# Mutating a minibinder against an Acinetobacter SinR family protein

Target, a SinR family protein from Acinetobacter: MAVYSISYDLYKEGQSYEALIKELKSFDSWCHLMKSYWLISTPKSADEIYEKLNKHLDKNDHVLVLQASKDFRGWLSLKGCDWIQEHI

Starting binder: GVQNSDAYEDPDEIALVIMNPNILIIPTHKKDKNGNDIFAVVEVDYAKGERKEEYVSQDKLFSYLKSIISESMAEEAKRMIRQRGYKVKDQ

Backbone model:
């Protein structure tokens, strides 16, 4: 299991946004930290995660899947802090 | 533990998060009898499933943190808390 951060910029989206959210919530464990910033915990690789998300994106959308590290600091919601400390 | 968290759509209190050791510092928005802000300092041991919580006023917070984490980490926490507009006594 590893934690991945997922960031996106859906500049001209419509219903694709809803499909993307549904896909993000389909992973083993997830945390919606900020508007367009999620963390997930999964045995999948960044490539596998990207392929699952990319189905819901068009050519103008930006997406980044990046494995999280333990070197972080934050002022975040308590729920988000608890999720991160448990899974990372 | 927490399997899923919707911190964006259903936000709660804001906390300073520190790793190694796992510490949360939570402004309670309450004051002691002398008007000092009170913080909850939460130590989490995920291996043992243990969670220890201590309520500490701002005038004792830095000293308390030095007793549970390194002085350099306590200095960092003090700086980050002050950056959010809270008082933290230097002793």
């Amino acid at each position: 299991m590893a934690v991945y951060s997922i960031s996106y910029d859906l500049y001209k989206e419509g219903q694709s946004y809803e499909a993307l959210i549904k896909e993000l919530k389909s992973f083993d464990s997830w945390c919606h930290l900020m508007k367009s910033y999620w963390l997930i915990s999964t045995p999948k690789s960044a490539d596998e995660i990207y392929e699952k998300l990319n189905k819901h994106l068009d050519k103008n959308d930006h997406v980044l899947v990046l494995q999280a590290s333990k070197d972080f600091r934050g002022w975040l919601s308590l729920k988000g802090c608890d999720w991160i400390q448990e899974h990372i | 533990g927490v399997q899923n968290s919707d911190a964006y759509e259903d936000p709660d209190e804001i906390a300073l998060v520190i790793m190694n050791p796992n510490i949360l510092i939570i402004p309670t928005h309450k004051k002691d009898k002398n008007g000092n802000d009170i913080f909850a300092v939460v130590e989490v041991d995920y291996a043992k499933g243990e969670r220890k919580e201590e309520y500490v006023s701002q005038d004792k917070l830095f000293s308390y943190l030095k007793s549970i984490i390194s002085e350099s980490m306590a200095e960092e926490a003090k700086r980050m808390i002050r950056q959010r507009g809270y008082k933290v006594k230097d002793q």

All structures and outcomes here are computed predictions, not measurements.

## Q3K

Binder Q3 sits in a loop, hydrogen-bonding through its side chain to the target's D28 backbone and through its own backbone to target S29 and W83. Basically, Q3K pushes predicted binding nowhere, so the starting design remains the baseline. Lysine drops the D28 bond but keeps the others, suggesting that the backbone does the work here.

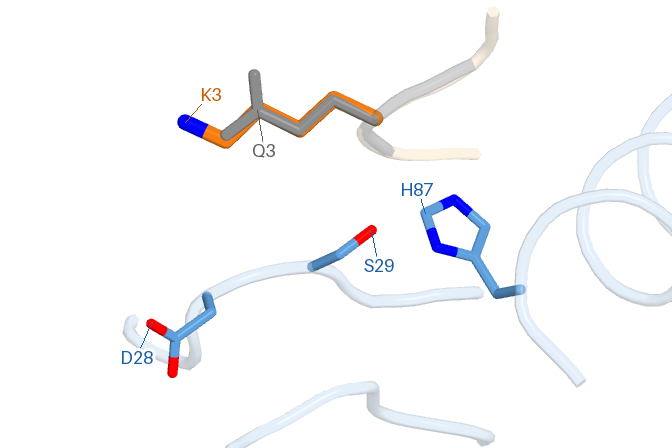
Q3K near target D28, S29 and H87, with the old side chain gray, the new one orange and target residues blue. Only one of the repeated predictions is pictured each time, with dashes for its possible hydrogen bonds; some don't hold up in repeat predictions, and the text doesn't count them.

## M80L

M80, in the binder's second helix, rests against target R73. If the binder takes on M80L, its engagement with the target will likely be impaired. The mutant cannot be placed reliably, so it is only a guess that branched leucine fits R73 less well than flexible methionine.

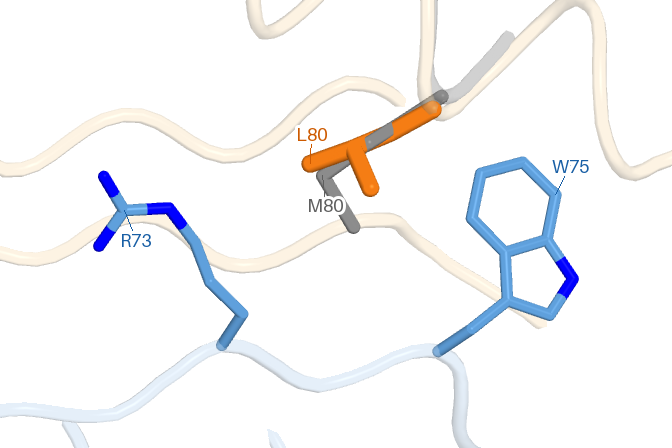
M80L with target R73 and W75.

## M19G

M19, on the binder's second strand, makes hydrophobic contact with target F72 and I88. M19G is likely, relative to the baseline, highly beneficial for binding, and it is carried forward.

Glycine gives up that packing, but its backbone now hydrogen-bonds to the target's F72 backbone and to R73. Removing the side chain probably lets the strand settle closer and pair further along the target's strand.

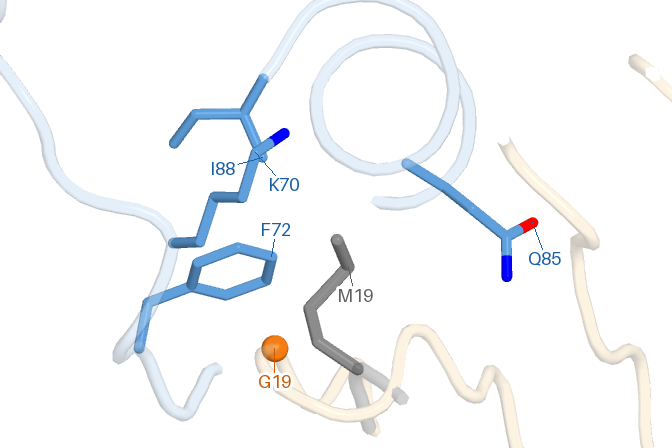
M19G among target K70, F72, Q85 and I88.

## E76R

Binder E76, in the second helix, forms a salt bridge with target R73. Our model suggests that E76R severely hinders recognition of the target. The new arginine puts a positive charge beside R73, presumably turning attraction into repulsion.

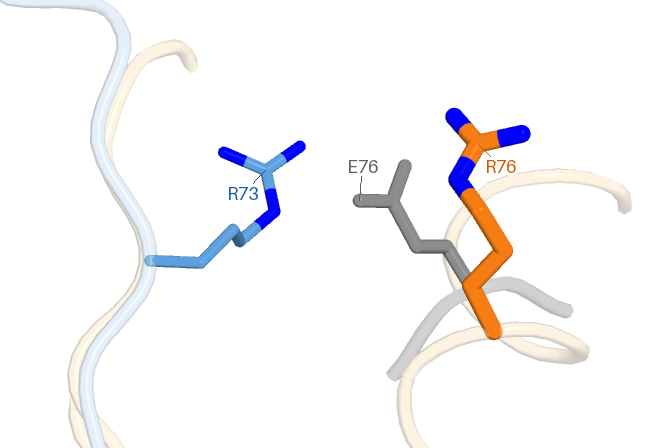
E76R beside target R73.

## Q3K+I18M

Binder Q3 still bonds to target D28, S29 and W83, while I18, on the second strand, now lies against target R73. Q3K+I18M is predicted to be favorable for binding, and both mutations join M19G in the baseline.

K3 again loses the D28 bond, and M18 stays on R73. Elsewhere, binder V17 reaches target I84 and binder R51 bonds to target Q85. The earlier neutral result for Q3K points toward I18M, though this pair cannot settle the credit.

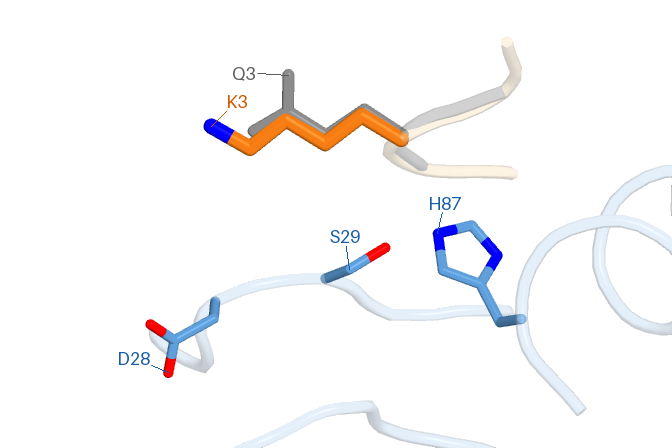
The Q3K mutation of this pair, with target D28, S29 and H87.

## S5D+M73D

S5, on the binder's first strand, pairs with the backbone of target W30 and H32 and touches target C31 and W83. Binder M73, in the second helix, only grazes target R73. The S5D+M73D mutant, set against the baseline, is a weaker predicted binder.

D73 gains a salt bridge to target R73, while D5 keeps its backbone pairing but leaves C31 and W83 for target K79. A carboxylate may be costly near those nonpolar side chains, but neither mutation is tested alone.

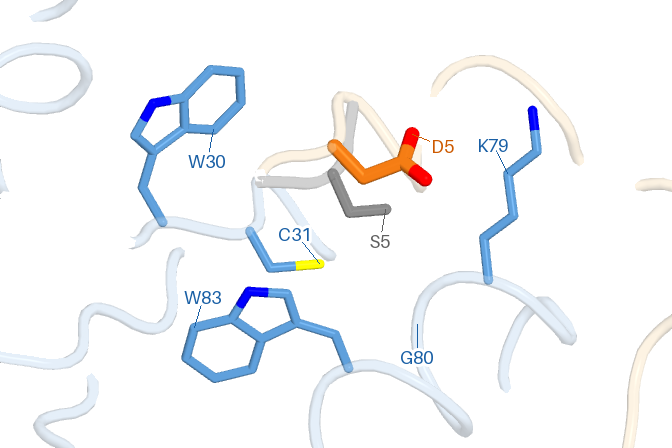
S5D among target W30, C31, K79, G80 and W83.

## S5A

Binder S5, lying against target C31 and W83, now changes on its own. Basically, S5A pushes predicted binding upward, making the baseline Q3K+S5A+I18M+M19G.

Alanine preserves the strand pairing and nestles against target K79 and W83, while binder A7 regains a contact with target L33. A methyl group probably suits the tryptophan ring and lysine's hydrocarbon stem better than a polar side chain does.

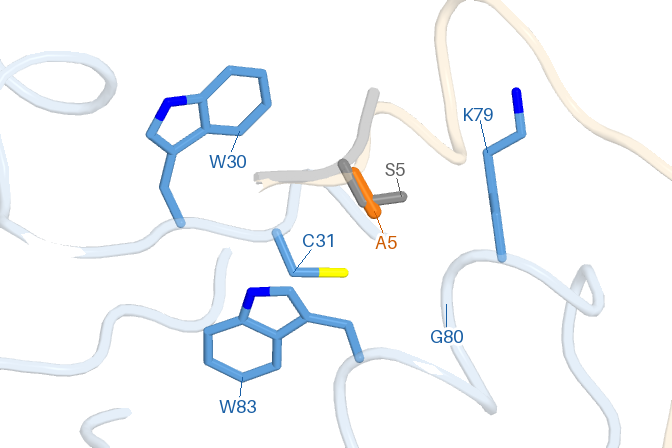
S5A with target W30, C31, K79, G80 and W83.

## A5V

Binder A5 touches target K79 and W83 from the paired strand. If the binder takes on A5V, its engagement will likely be preserved, and alanine stays. Valine keeps those contacts and adds target C31. The site seems to have room for a slightly larger nonpolar group without rewarding it.

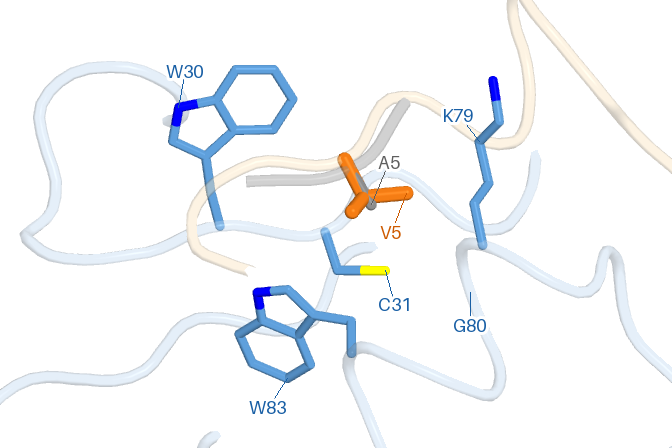
A5V surrounded by target W30, C31, K79, G80 and W83.

## D10E+M18E

Binder loop residue D10 holds target K79 with a salt bridge and a backbone hydrogen bond, and binder M18 leans on target R73. D10E+M18E is likely, relative to the baseline, very detrimental to binding.

No trustworthy arrangement of the complex emerges. The longer acid at position 10 might misalign the salt bridge, or the charge at 18 might spoil nonpolar packing, but the effects cannot be separated.

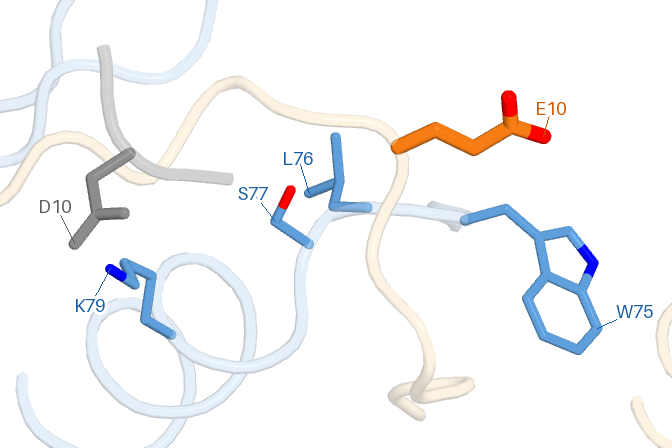
D10E, with the mutant overlaid on the baseline's pose, near target W75, L76, S77 and K79.

## L24F

L24, on the binder's third strand, fits against L78, C81 and Q85 of a target helix. Our model suggests that L24F hinders recognition of the target.

Phenylalanine touches the same residues, but binder N22 and V42 lose hydrogen bonds to Q85, and binder V17 trades target I84 for L76. The bulky ring may nudge its neighbors out of place.

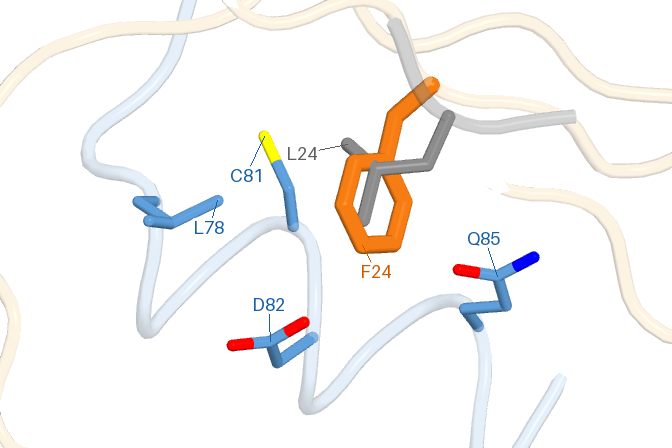
L24F facing target L78, C81, D82 and Q85.

## R84L

Binder R84, in the second helix, lies against target W75. R84L is predicted to be strongly unfavorable for binding.

Leucine still reaches W75, but binder P27 no longer does, and the binder's V17 and N22 lose contacts with target I84 and Q85, respectively. Arginine may offer the ring a cation–π interaction that leucine cannot replace.

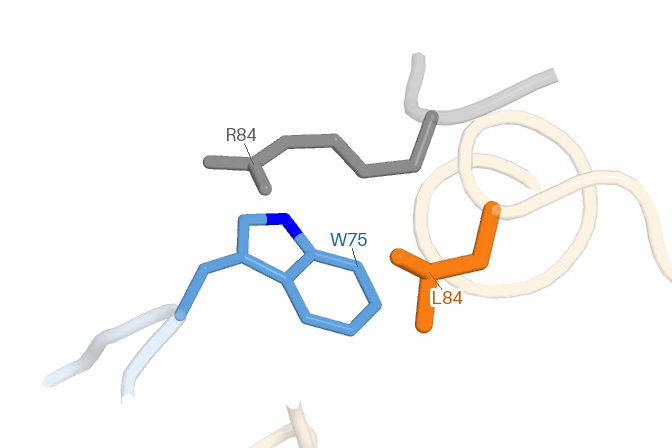
R84L next to target W75.

## E13I

Binder loop residue E13 touches target L78 and shares a backbone hydrogen bond with it. The E13I mutant is modelled as an equivalent binder to the baseline, and E13 stays. Both contacts survive, which suggests that the charge matters little here.

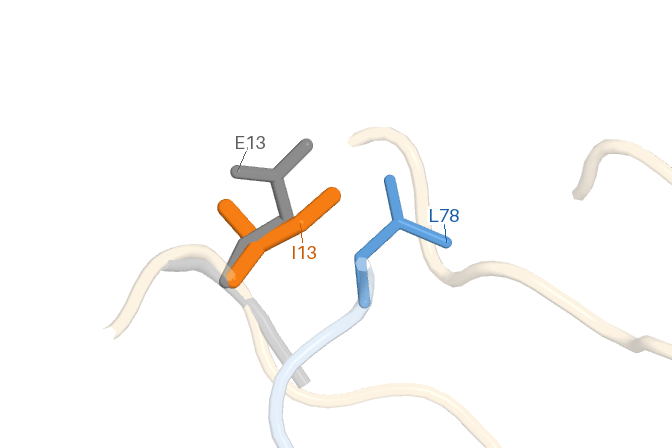
E13I alongside target L78.

## L16Y

L16, on the binder's second strand, also contacts target W75. Basically, L16Y pushes predicted binding downward.

Tyrosine stays on W75 and binder Y86 joins it, but binder V17 leaves target I84 and binder N22 loses contacts with target Q85. Accommodating the larger ring probably disturbs the fit along the target helix.

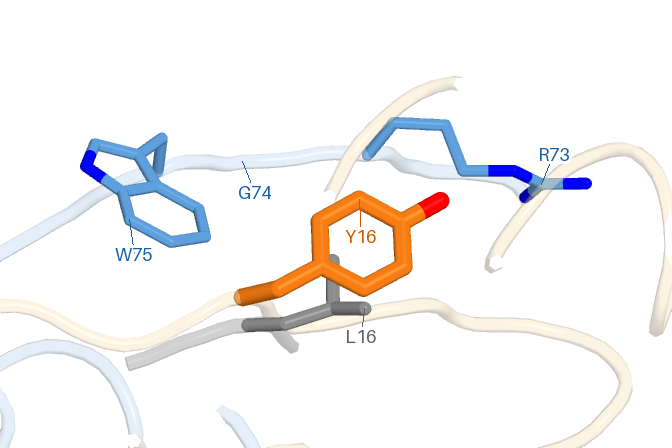
L16Y with target R73, G74 and W75.

## R51T

R51, on the binder's fifth strand, makes a salt bridge to target D82 and a hydrogen bond to target Q85. With R51T, engagement with the target will likely be preserved, and the baseline stands. Threonine loses both bonds and merely brushes Q85. Those bonds may be worth little because water competes for the same groups.

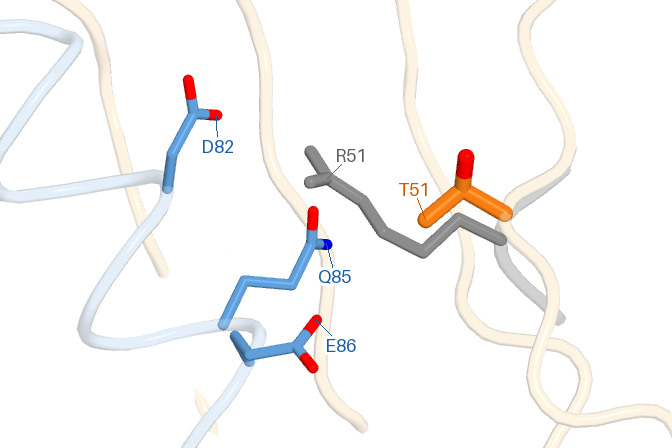
R51T near target D82, Q85 and E86.

## L24S

Binder L24 covers target L78, C81 and Q85. L24S is likely neutral for binding relative to the baseline, so leucine stays.

Serine swaps the packing for a hydrogen bond to Q85, and binder N20 and Y46 pick up contacts with target K70. These gains may offset the losses, which include binder V17's contact with target I84 and both bonds from binder R51.

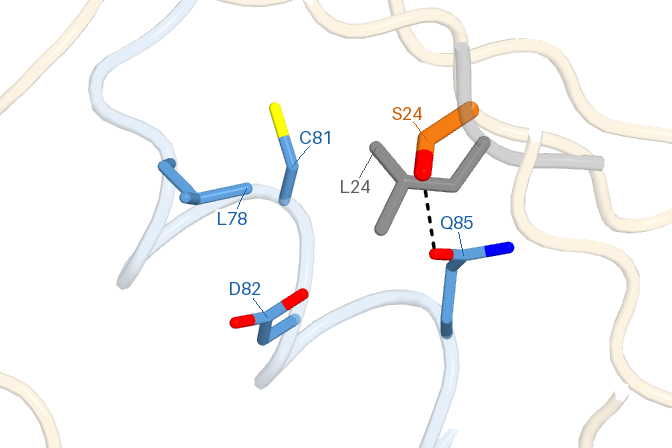
L24S opposite target L78, C81, D82 and Q85.

## R51H

Binder R51 still bonds to target D82 and Q85. Our model suggests that R51H does not appreciably affect recognition, and it is not kept. Histidine simply rests against Q85, further evidence that this salt bridge is dispensable.

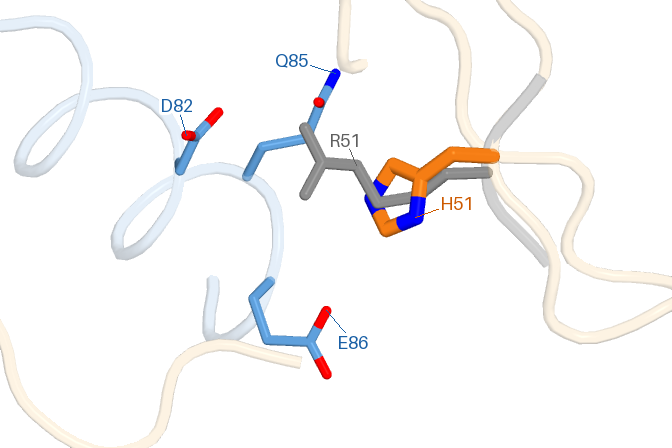
R51H with target D82, Q85 and E86.

## M18I

Binder M18, which lies along target R73, reverts to isoleucine while K3 remains. M18I is predicted to be unfavorable for binding.

Isoleucine also touches R73, but binder V17 loses target I84, a contact that arrived with Q3K+I18M. This reversal isolates position 18 and supports crediting methionine for that earlier gain, perhaps because its unbranched chain lets the strand seat better.

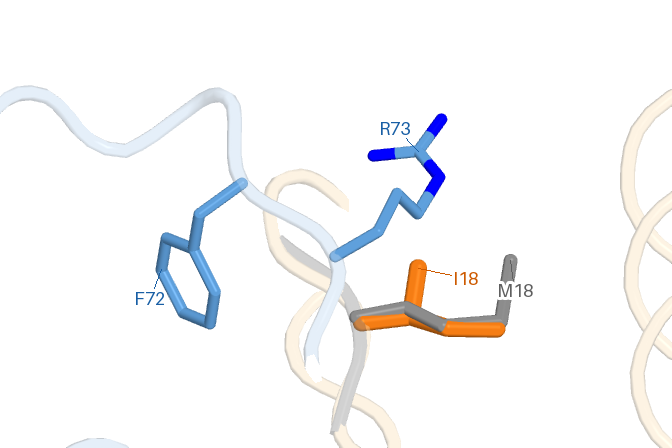
M18I beside target F72 and R73.

## What this target wants from a binder

The best design is Q3K+S5A+I18M+M19G, predicted to bind far better than the start, with a confidently modelled interface.

Final binder: GVKNADAYEDPDEIALVMGNPNILIIPTHKKDKNGNDIFAVVEVDYAKGERKEEYVSQDKLFSYLKSIISESMAEEAKRMIRQRGYKVKDQ

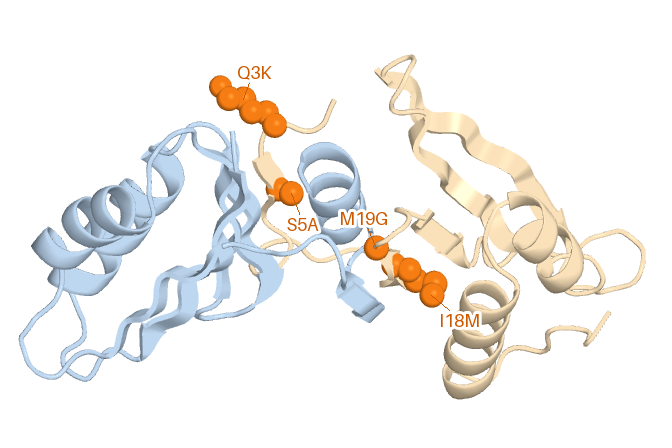
The whole final complex, with the target pale blue, the binder pale orange and side chains that differ from the start as orange spheres.

The predictions favor backbone pairing along two stretches of the target. Binder residues 5, 7 and 8 pair with the target's W30–H32 strand, while binder 13, 15, 17, 19 and 20 pair with target L78, L76, G74, F72 and K70. These stretches do best with alanine or valine at 5, methionine at 18 and especially glycine at 19.

Among the other binder side chains, the predictions favor acidic E76 and flexible M80 against target R73, with R84 and L16 against target W75. Binder positions 3, 13 and 51 tolerate the replacements tried, and 24 accepts leucine or serine.

They argue against a positive charge at binder position 76, leucine at 80 or 84, and the bulky aromatics tried at 16 and 24. S5D+M73D and D10E+M18E are also disfavored as pairs, so an extra acid near target R73 is no guarantee of better predicted binding.